The site on this bacterial DUF2795 domain-containing protein posed a problem of mixed chemistry. Its largely helical surface offered methionine, leucine, alanine and valine for hydrophobic packing, but set them among arginines, a lysine and several aspartates. A binder had to cover the nonpolar groups without stripping water from charges it could not compensate.

The target sequence was: MHGGKTTEKTPAGAEVASVLHPAGAPADTVGIQRLLGAIEYPVDRDALVMKALSGGAARGLVDVLRRLPDRWYTSPADVNRAIGDIE

The starting binder was a 126-residue nanobody: QVQLQESGGGLVMTGGSLRLSCAVSGRIDSIKIVAWFRQAPGKEREFVSGMAWSTGISYSADSVKDRFTISRDKTKNTVYLQMNSLKPEDTAVYYCAAGTPRYPYTKNDEEGYDYWGQGTQVTVSS

Here is the predicted structure of the unmutated complex.
Amino acid sequence: MHGGKTTEKTPAGAEVASVLHPAGAPADTVGIQRLLGAIEYPVDRDALVMKALSGGAARGLVDVLRRLPDRWYTSPADVNRAIGDIE
Amino acid sequence: QVQLQESGGGLVMTGGSLRLSCAVSGRIDSIKIVAWFRQAPGKEREFVSGMAWSTGISYSADSVKDRFTISRDKTKNTVYLQMNSLKPEDTAVYYCAAGTPRYPYTKNDEEGYDYWGQGTQVTVSS
Repeated sequence: MHGGKTTEKTPAGAEVASVLHPAGAPADTVGIQRLLGAIEYPVDRDALVMKALSGGAARGLVDVLRRLPDRWYTSPADVNRAIGDIE
Repeated sequence: QVQLQESGGGLVMTGGSLRLSCAVSGRIDSIKIVAWFRQAPGKEREFVSGMAWSTGISYSADSVKDRFTISRDKTKNTVYLQMNSLKPEDTAVYYCAAGTPRYPYTKNDEEGYDYWGQGTQVTVSS
């Protein structure tokens, strides 16, 4: 039925080998970059989560941000690096 | 647990100002974020402004960011919302919320916050 992995609909006949399983990473890279671009740095983890929630961020992004170390972040690159490290 | 009590609501003319207060008591060390939400009749509750408790970093919804300012006084454990240049569309019940924000699921999720006040009415007349 619909609602399979990564999509709400079943891709018709397209049996692509699932070579990647982004279980610890957000699926929407564009959503992450929009969030990180709207932030004034430095920022702490709790403020990142609050900003993401207020902007309607997807569950996956909010959950990843909540798992970040409780520290100051100095740039979008700093946040992206931290996200990669918890995977 | 944590208790939140709002005050400072009332009737004000368009262009006027109000300051809302939210007294925070109980296990305050469990609080990471404080925020204000509002709900107008017939509408969904919406985020207004929020602040990381320890750092003071804050964000406000675009519709109010030039007019509303969230602040807190850690010695009084009180959160404030200064509302300037009020418009009729700001009329709503305003709620203080606090906790460790999480993704809200349907049904019993309160915008992802653990604790909520009972609300204070703000009415802006033209």

Residues are numbered sequentially along each chain, not by an antibody scheme. Every structure and every effect on binding described here was computed, and none was measured.

In the starting model, the nanobody's CDR1 loop rested on target Asp46 and Met50. CDR2 covered target Val43, Asp44, Ala47, Met50, Lys51 and Trp72, while CDR3 reached target Leu53, Ala58, Arg59 and Arg66. The framework contributed Phe47, against target Ser54. Each trial was made on the running best and compared with it.

Trial 1 made Arg102Asp in CDR3, where the arginine had only grazed target Leu53, Val62 and Arg66. The predicted effect was positive, and the variant became the running best. The aspartate made only light contact with target Arg45, so the gain probably reflected a better charge match among the target's arginines. It came even though binder Tyr105 lost its packing on target Arg59.

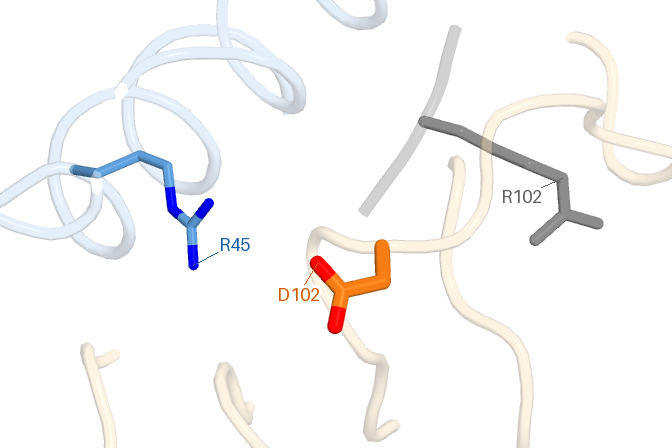
Arg102Asp is shown near target Arg45, with the old side chain in gray, the new one in orange and the target in blue. Dashes in these pictures mark polar contacts in a single prediction; the discussion ignores those that don't recur across predictions.

Trial 2, Pro101Ala, replaced a CDR3 proline that lay against target Arg45 and Val49. Its predicted effect was strongly negative. Alanine kept no stable contact, and the nanobody docked differently. In this version of the loop, the proline's packing or its restraint on the backbone may have helped set the pose.

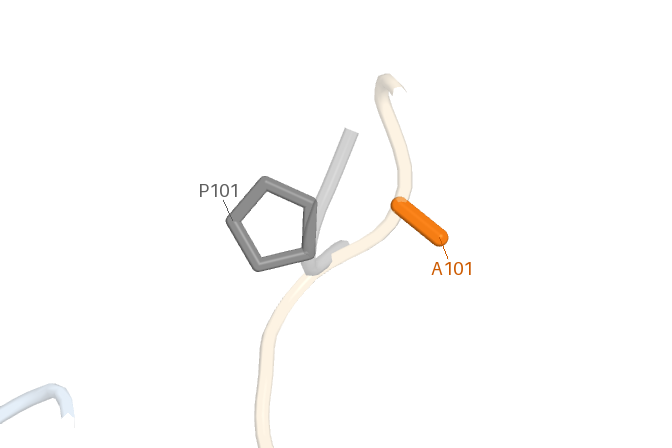
Pro101Ala is shown with the old binder laid onto the new pose and no target residue near enough to draw.

Trial 3 combined Gly50Gln and Tyr59His in CDR2 with Thr100Val and Pro104Val in CDR3. Gly50 had brushed target Met50, Tyr59 had covered target Ala47, Met50 and Lys51, and the other two had no lasting contact. Together they had a strongly negative predicted effect. No reliable complex could be modelled, and no single mutation could be blamed.

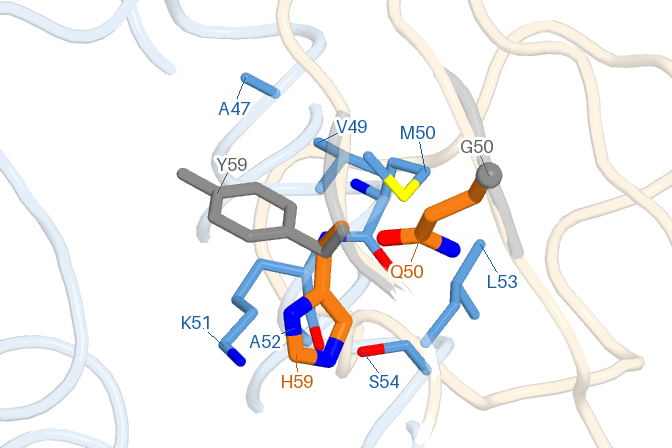
Tyr59His and Gly50Gln are overlaid on the earlier pose near target Ala47, Met50 and Lys51.

In trial 4, Thr106Ser removed a methyl group from a CDR3 residue at the edge of target Arg66. The predicted effect was neutral, and the running best stood. Serine just reached target Asp63, apparently trading one marginal contact for another.

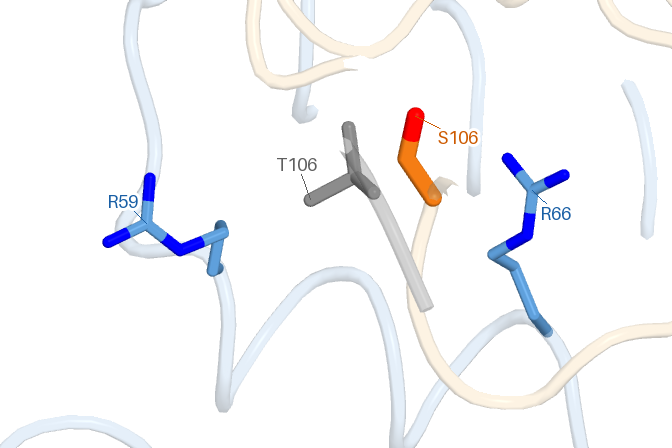
Thr106Ser is shown with target Arg59 and Arg66.

Trial 5 tested Tyr59Ile, exchanging the ring that lay across target Ala47, Met50 and Lys51 for a branched aliphatic group. This gave a large negative predicted effect. Isoleucine still met Met50 and Lys51 but missed Ala47, and the pose shifted. Binder Ala52 came off target Asp46 and Ala47, and binder Gly112 lost a backbone hydrogen bond to target Arg66. Hydrophobicity alone seemed a poor substitute for the ring's reach and flat shape.

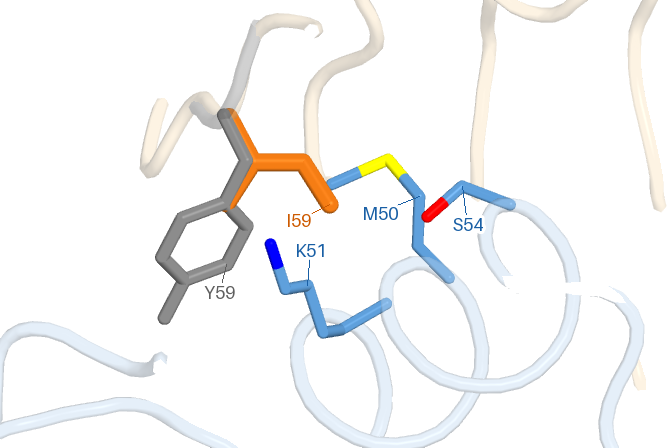
Tyr59Ile is shown in the new pose with target Met50, Lys51 and Ser54.

Trial 6 brought together Gly50Val, Ile57Gln, Tyr59Ser and Tyr113Arg. Gly50 and Tyr59 sat by target Met50 as before, Ile57 had rested on target Val43, Ala47 and Trp72, and Tyr113 of CDR3 on target Leu53. The predicted effect was sharply negative, with no dependable pose. Putting polar or charged groups at three packing positions plausibly hurt, although added bulk at position 50 could also have been responsible.

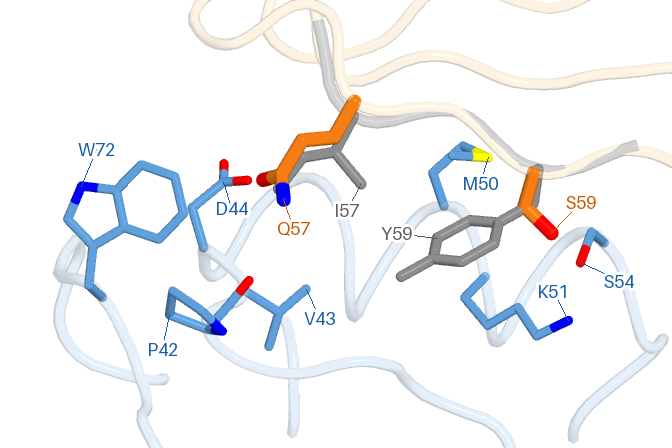
Tyr59Ser and Ile57Gln are overlaid on the earlier pose near target Val43, Met50, Lys51 and Trp72.

Trial 7 comprised Lys32His, Met51Ile, Asp102Gly and Pro104His. Lys32 of CDR1 had leaned on target Asp46, binder Met51 and Asp102 had lightly touched target Met50 and Arg45 respectively, and Pro104 had no regular partner. The set was strongly negative in its predicted effect, and its docking was uncertain. Losing two charges near oppositely charged target residues may have contributed, but the causes could not be separated.

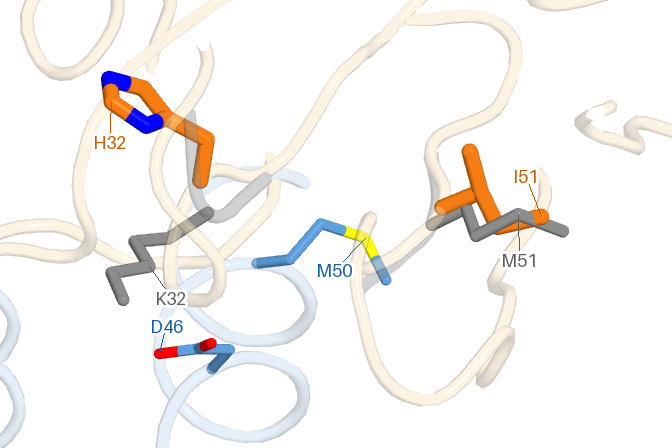
Lys32His and Met51Ile are overlaid on the earlier pose with target Asp46 and Met50.

Trial 8, Gly50Trp, placed the largest side chain where glycine had skimmed target Met50. A strongly negative predicted effect followed, and the nanobody could not be placed with confidence. There was probably too little room for an indole ring.

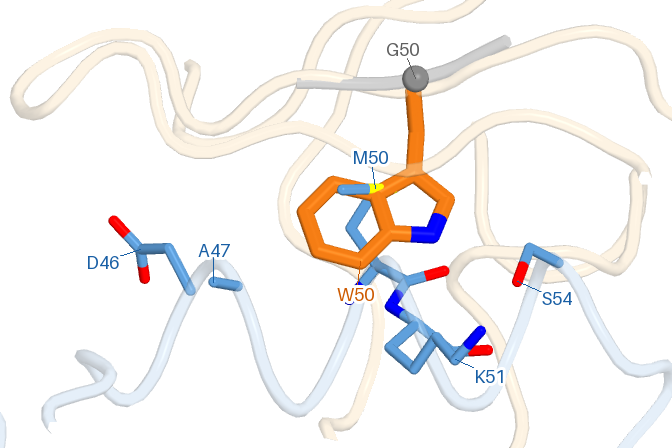
Gly50Trp is overlaid on the earlier pose near target Ala47, Met50 and Lys51.

Trial 9 put a smaller hydrophobic group at the same spot beside target Met50, through Gly50Ile. Again the predicted effect was strongly negative, with no reliable pose. Both single mutations, like the combinations containing glutamine or valine here, fitted the idea that this position needed glycine's small size or backbone freedom.

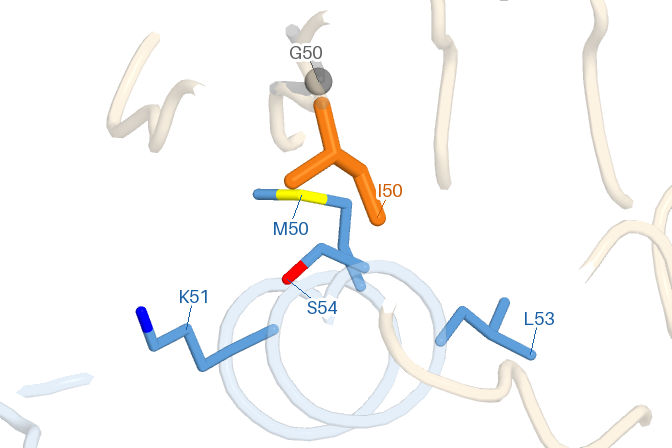
Gly50Ile is overlaid on the earlier pose with target Met50, Lys51, Leu53 and Ser54.

Trial 10 made Tyr103Glu in CDR3, where the tyrosine had only glancing contact with target Asp63 and Arg66. The mutation had a positive predicted effect and joined Arg102Asp in the running best. Glu103 formed a backbone hydrogen bond to target Arg66, while binder Gly112 lost its own. Binder Tyr105 now lay against target Arg59 and Arg66 and hydrogen-bonded to target Asp63. The acid probably suited these arginine-rich surroundings, though some of the gain may have come from the loop resettling.

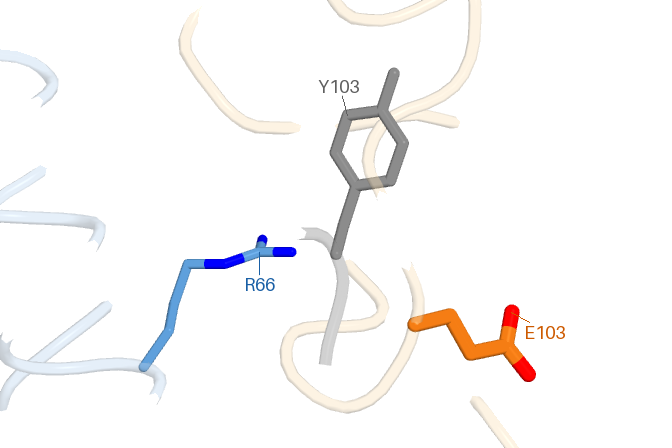
Tyr103Glu is shown with target Arg66.

Trial 11 repeated Pro101Ala in this more acidic loop, where the proline rested on target Arg45 and Arg66. Here too the predicted effect was strongly negative. No trustworthy complex emerged, suggesting that this loop also relied on the proline's shape or contacts.

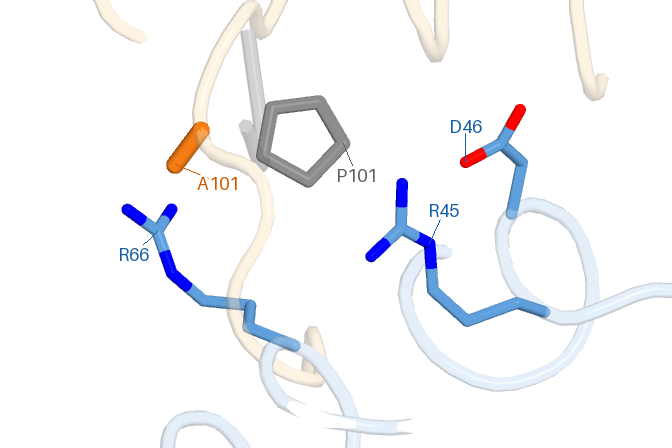
Pro101Ala is overlaid on the earlier pose with target Arg45, Asp46 and Arg66.

Trial 12 grouped Lys32Leu, Ile33Val, Pro101Ala and Asp102Ser. Both CDR1 residues had pressed on target Asp46, with Ile33 also reaching target Met50. Pro101 had met target Arg45 and Arg66, and Asp102 by now formed a salt bridge with that same Arg45. The combined predicted effect was heavily negative, leaving the pose unresolved. Pro101Ala alone had done as much, so little could be learned about the other three.

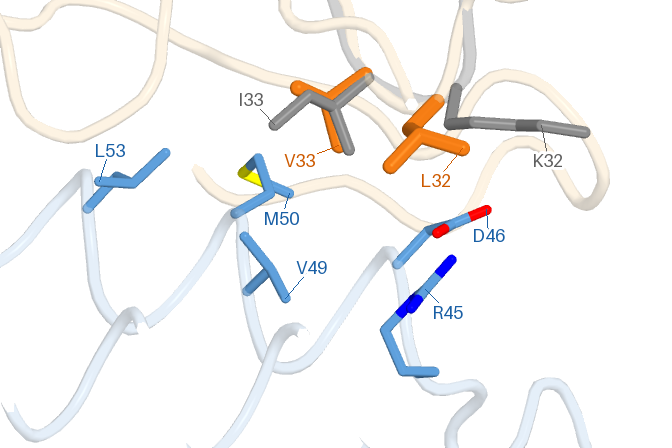
Ile33Val and Lys32Leu are overlaid on the earlier pose near target Arg45, Asp46 and Met50.

Trial 13, Asn108Phe, changed a CDR3 residue that had no persistent contact with the target. The predicted effect proved strongly negative, and no pose was credible. The contacts did not explain this, although the ring might have crowded the interface or disturbed the loop.

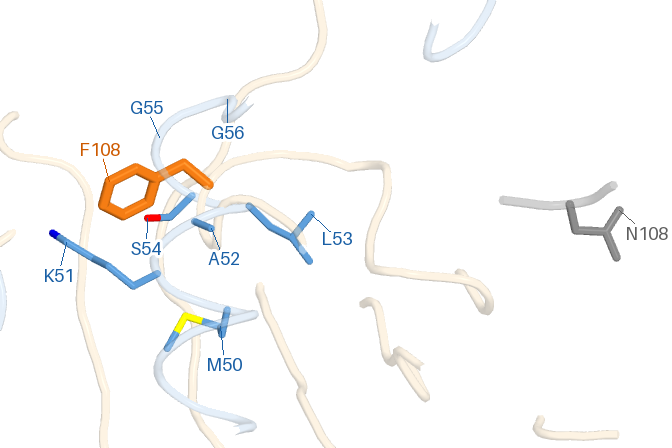
Asn108Phe is overlaid on the earlier pose beside target residues Met50 through Gly56.

Trial 14 introduced Ser54Lys in the binder's CDR2, at a serine without a consistent target partner. The predicted effect was essentially nil, so the mutation was not kept. Lysine did form a salt bridge with target Asp70, and binder Phe47 gained packing on target Met50. The ion pair may have repaid little more than the cost of desolvating and ordering the lysine.

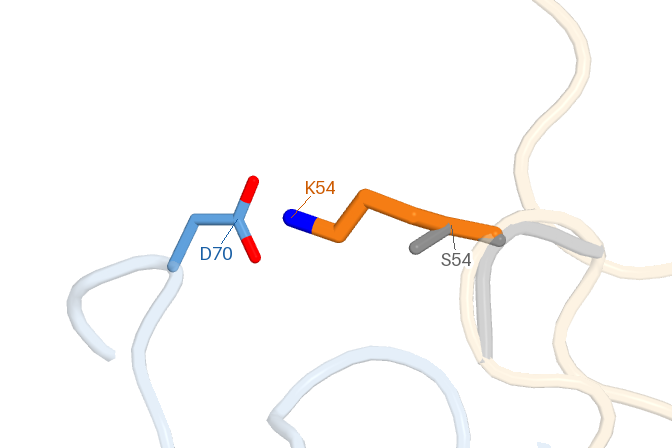
Ser54Lys is shown with target Asp70.

In trial 15, Ile31Gly removed a CDR1 side chain that made no sustained contact with the target. Its predicted effect was large and negative. The nanobody adopted another pose, with Gly31 just touching target Pro42. Isoleucine may have supported CDR1 from within, positioning the neighbouring residues that did meet the target.

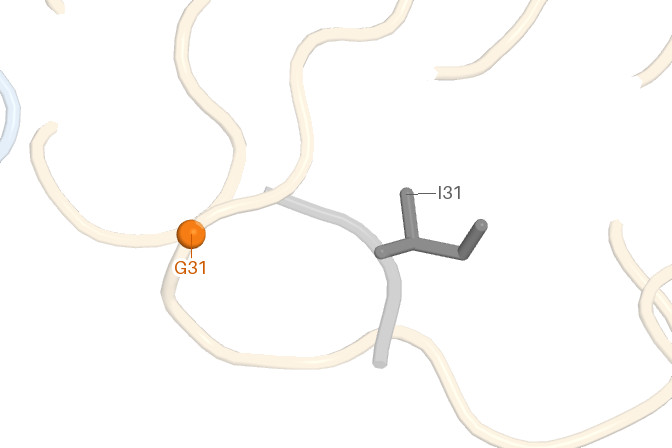
Ile31Gly is shown with the old binder laid onto the new pose and no target residue close enough to draw.

Trial 16 combined Ser54Lys, Pro101Ala, Thr106Ser and Tyr113Phe. Binder Ser54 and Thr106 had no stable contacts, Pro101 had lain against target Arg45 and Arg66, and Tyr113 against target Leu53. The predicted effect was positive, and all four entered the running best.

Phe113 covered target Met50 as well as Leu53, and Lys54 paired with target Asp70, while Ala101 and Ser106 held no steady contacts. Binder Phe47 reached target Met50, and binder Gly112 regained its backbone hydrogen bond to target Arg66. In exchange, the binder lost the Asp102 salt bridge and the Tyr105 hydrogen bond, and its Lys32 came near the like charge of target Arg45. Better packing around target Met50 may have made the proline dispensable. Tyr113Phe was never tested alone, however, so the credit belonged to the combination.

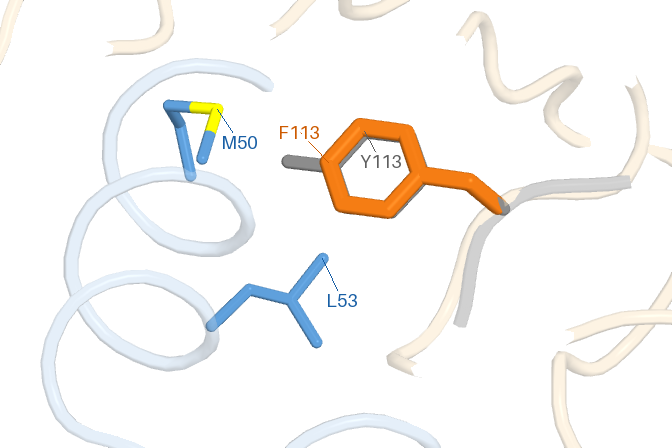
Tyr113Phe is shown in the new pose with target Met50 and Leu53.

Trial 17 applied Ile31Gly to this new background, in which the isoleucine still lacked a regular target contact. The predicted effect was negative. Gly31 made a backbone hydrogen bond to target Asp46, and binder Thr100 and Ala101 gained others to target Arg66 and Arg45 respectively. Ala101 also settled against Asp46, but binder Lys32 and Ile33 both came off it. This again suggested that Ile31 held CDR1 in shape, and that the new bonds were insufficient compensation.

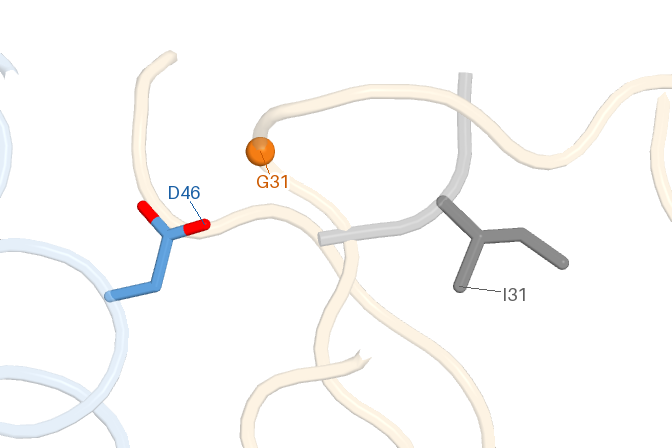
Ile31Gly is shown in the new pose with target Asp46.

Trial 18, Ala52Ile, enlarged a CDR2 residue that had fitted against target Asp46 and Ala47. The result was a strongly negative predicted effect. Isoleucine kept only the Asp46 contact, and the pose shifted. Binder Lys32 gained salt bridges to target Asp46 and Asp70, and binder Phe37 met target Leu53. However, binder Lys54 lost Asp70, and binder Thr55 lost both its hydrogen bond and its packing with target Asp44. The extra bulk probably levered CDR2 out of its seat.

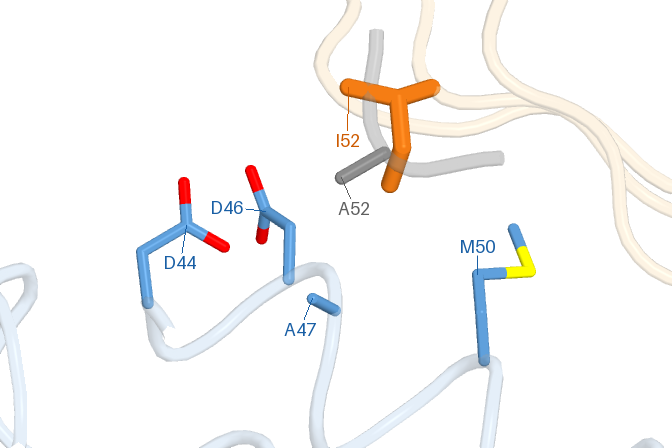
Ala52Ile is shown with target Asp44, Asp46, Ala47 and Met50.

The best design overall came from trial 16. It carried Ser54Lys, Pro101Ala, Arg102Asp, Tyr103Glu, Thr106Ser and Tyr113Phe. Their joint predicted effect relative to the start was strongly positive, and the interface was modelled with confidence.

Its sequence was: QVQLQESGGGLVMTGGSLRLSCAVSGRIDSIKIVAWFRQAPGKEREFVSGMAWKTGISYSADSVKDRFTISRDKTKNTVYLQMNSLKPEDTAVYYCAAGTADEPYSKNDEEGFDYWGQGTQVTVSS

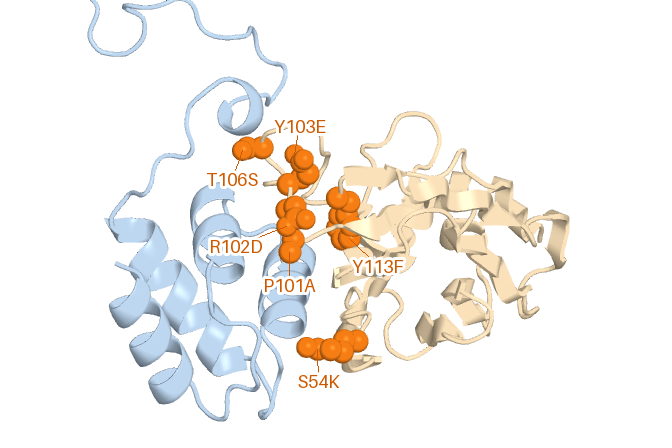
The whole final complex is shown with the target in pale blue, the binder in pale orange and the side chains that differ from the start as orange spheres.

For this target, the predictions favored a hydrophobic and aromatic cluster around target Met50, supplied by binder Ile33, Phe47, Tyr59 and Phe113, the last also covering target Leu53. Beside it they favored a closely seated CDR2, with a small Ala52 against target Asp46 and Ala47, the polar Thr55 bonded to target Asp44, and the nonpolar Ile57 on target Val43 and Trp72. Binder Lys32 rested on target Asp46, Tyr105 on target Arg59 and Val62, and Gly112 made a backbone hydrogen bond to target Arg66. Several of these roles were read from the model and never tested singly.

Near the target's arginines, the predictions preferred acids at binder positions 102 and 103, whereas the salt bridge from binder Lys54 brought no clear gain alone. They argued against bulk at binder positions 50 and 52, phenylalanine at 108, glycine at 31 and replacement of Tyr59. They also favored keeping Pro101, except in the company of Ser54Lys, Thr106Ser and Tyr113Phe, where a mutation that was costly by itself became part of a predicted improvement.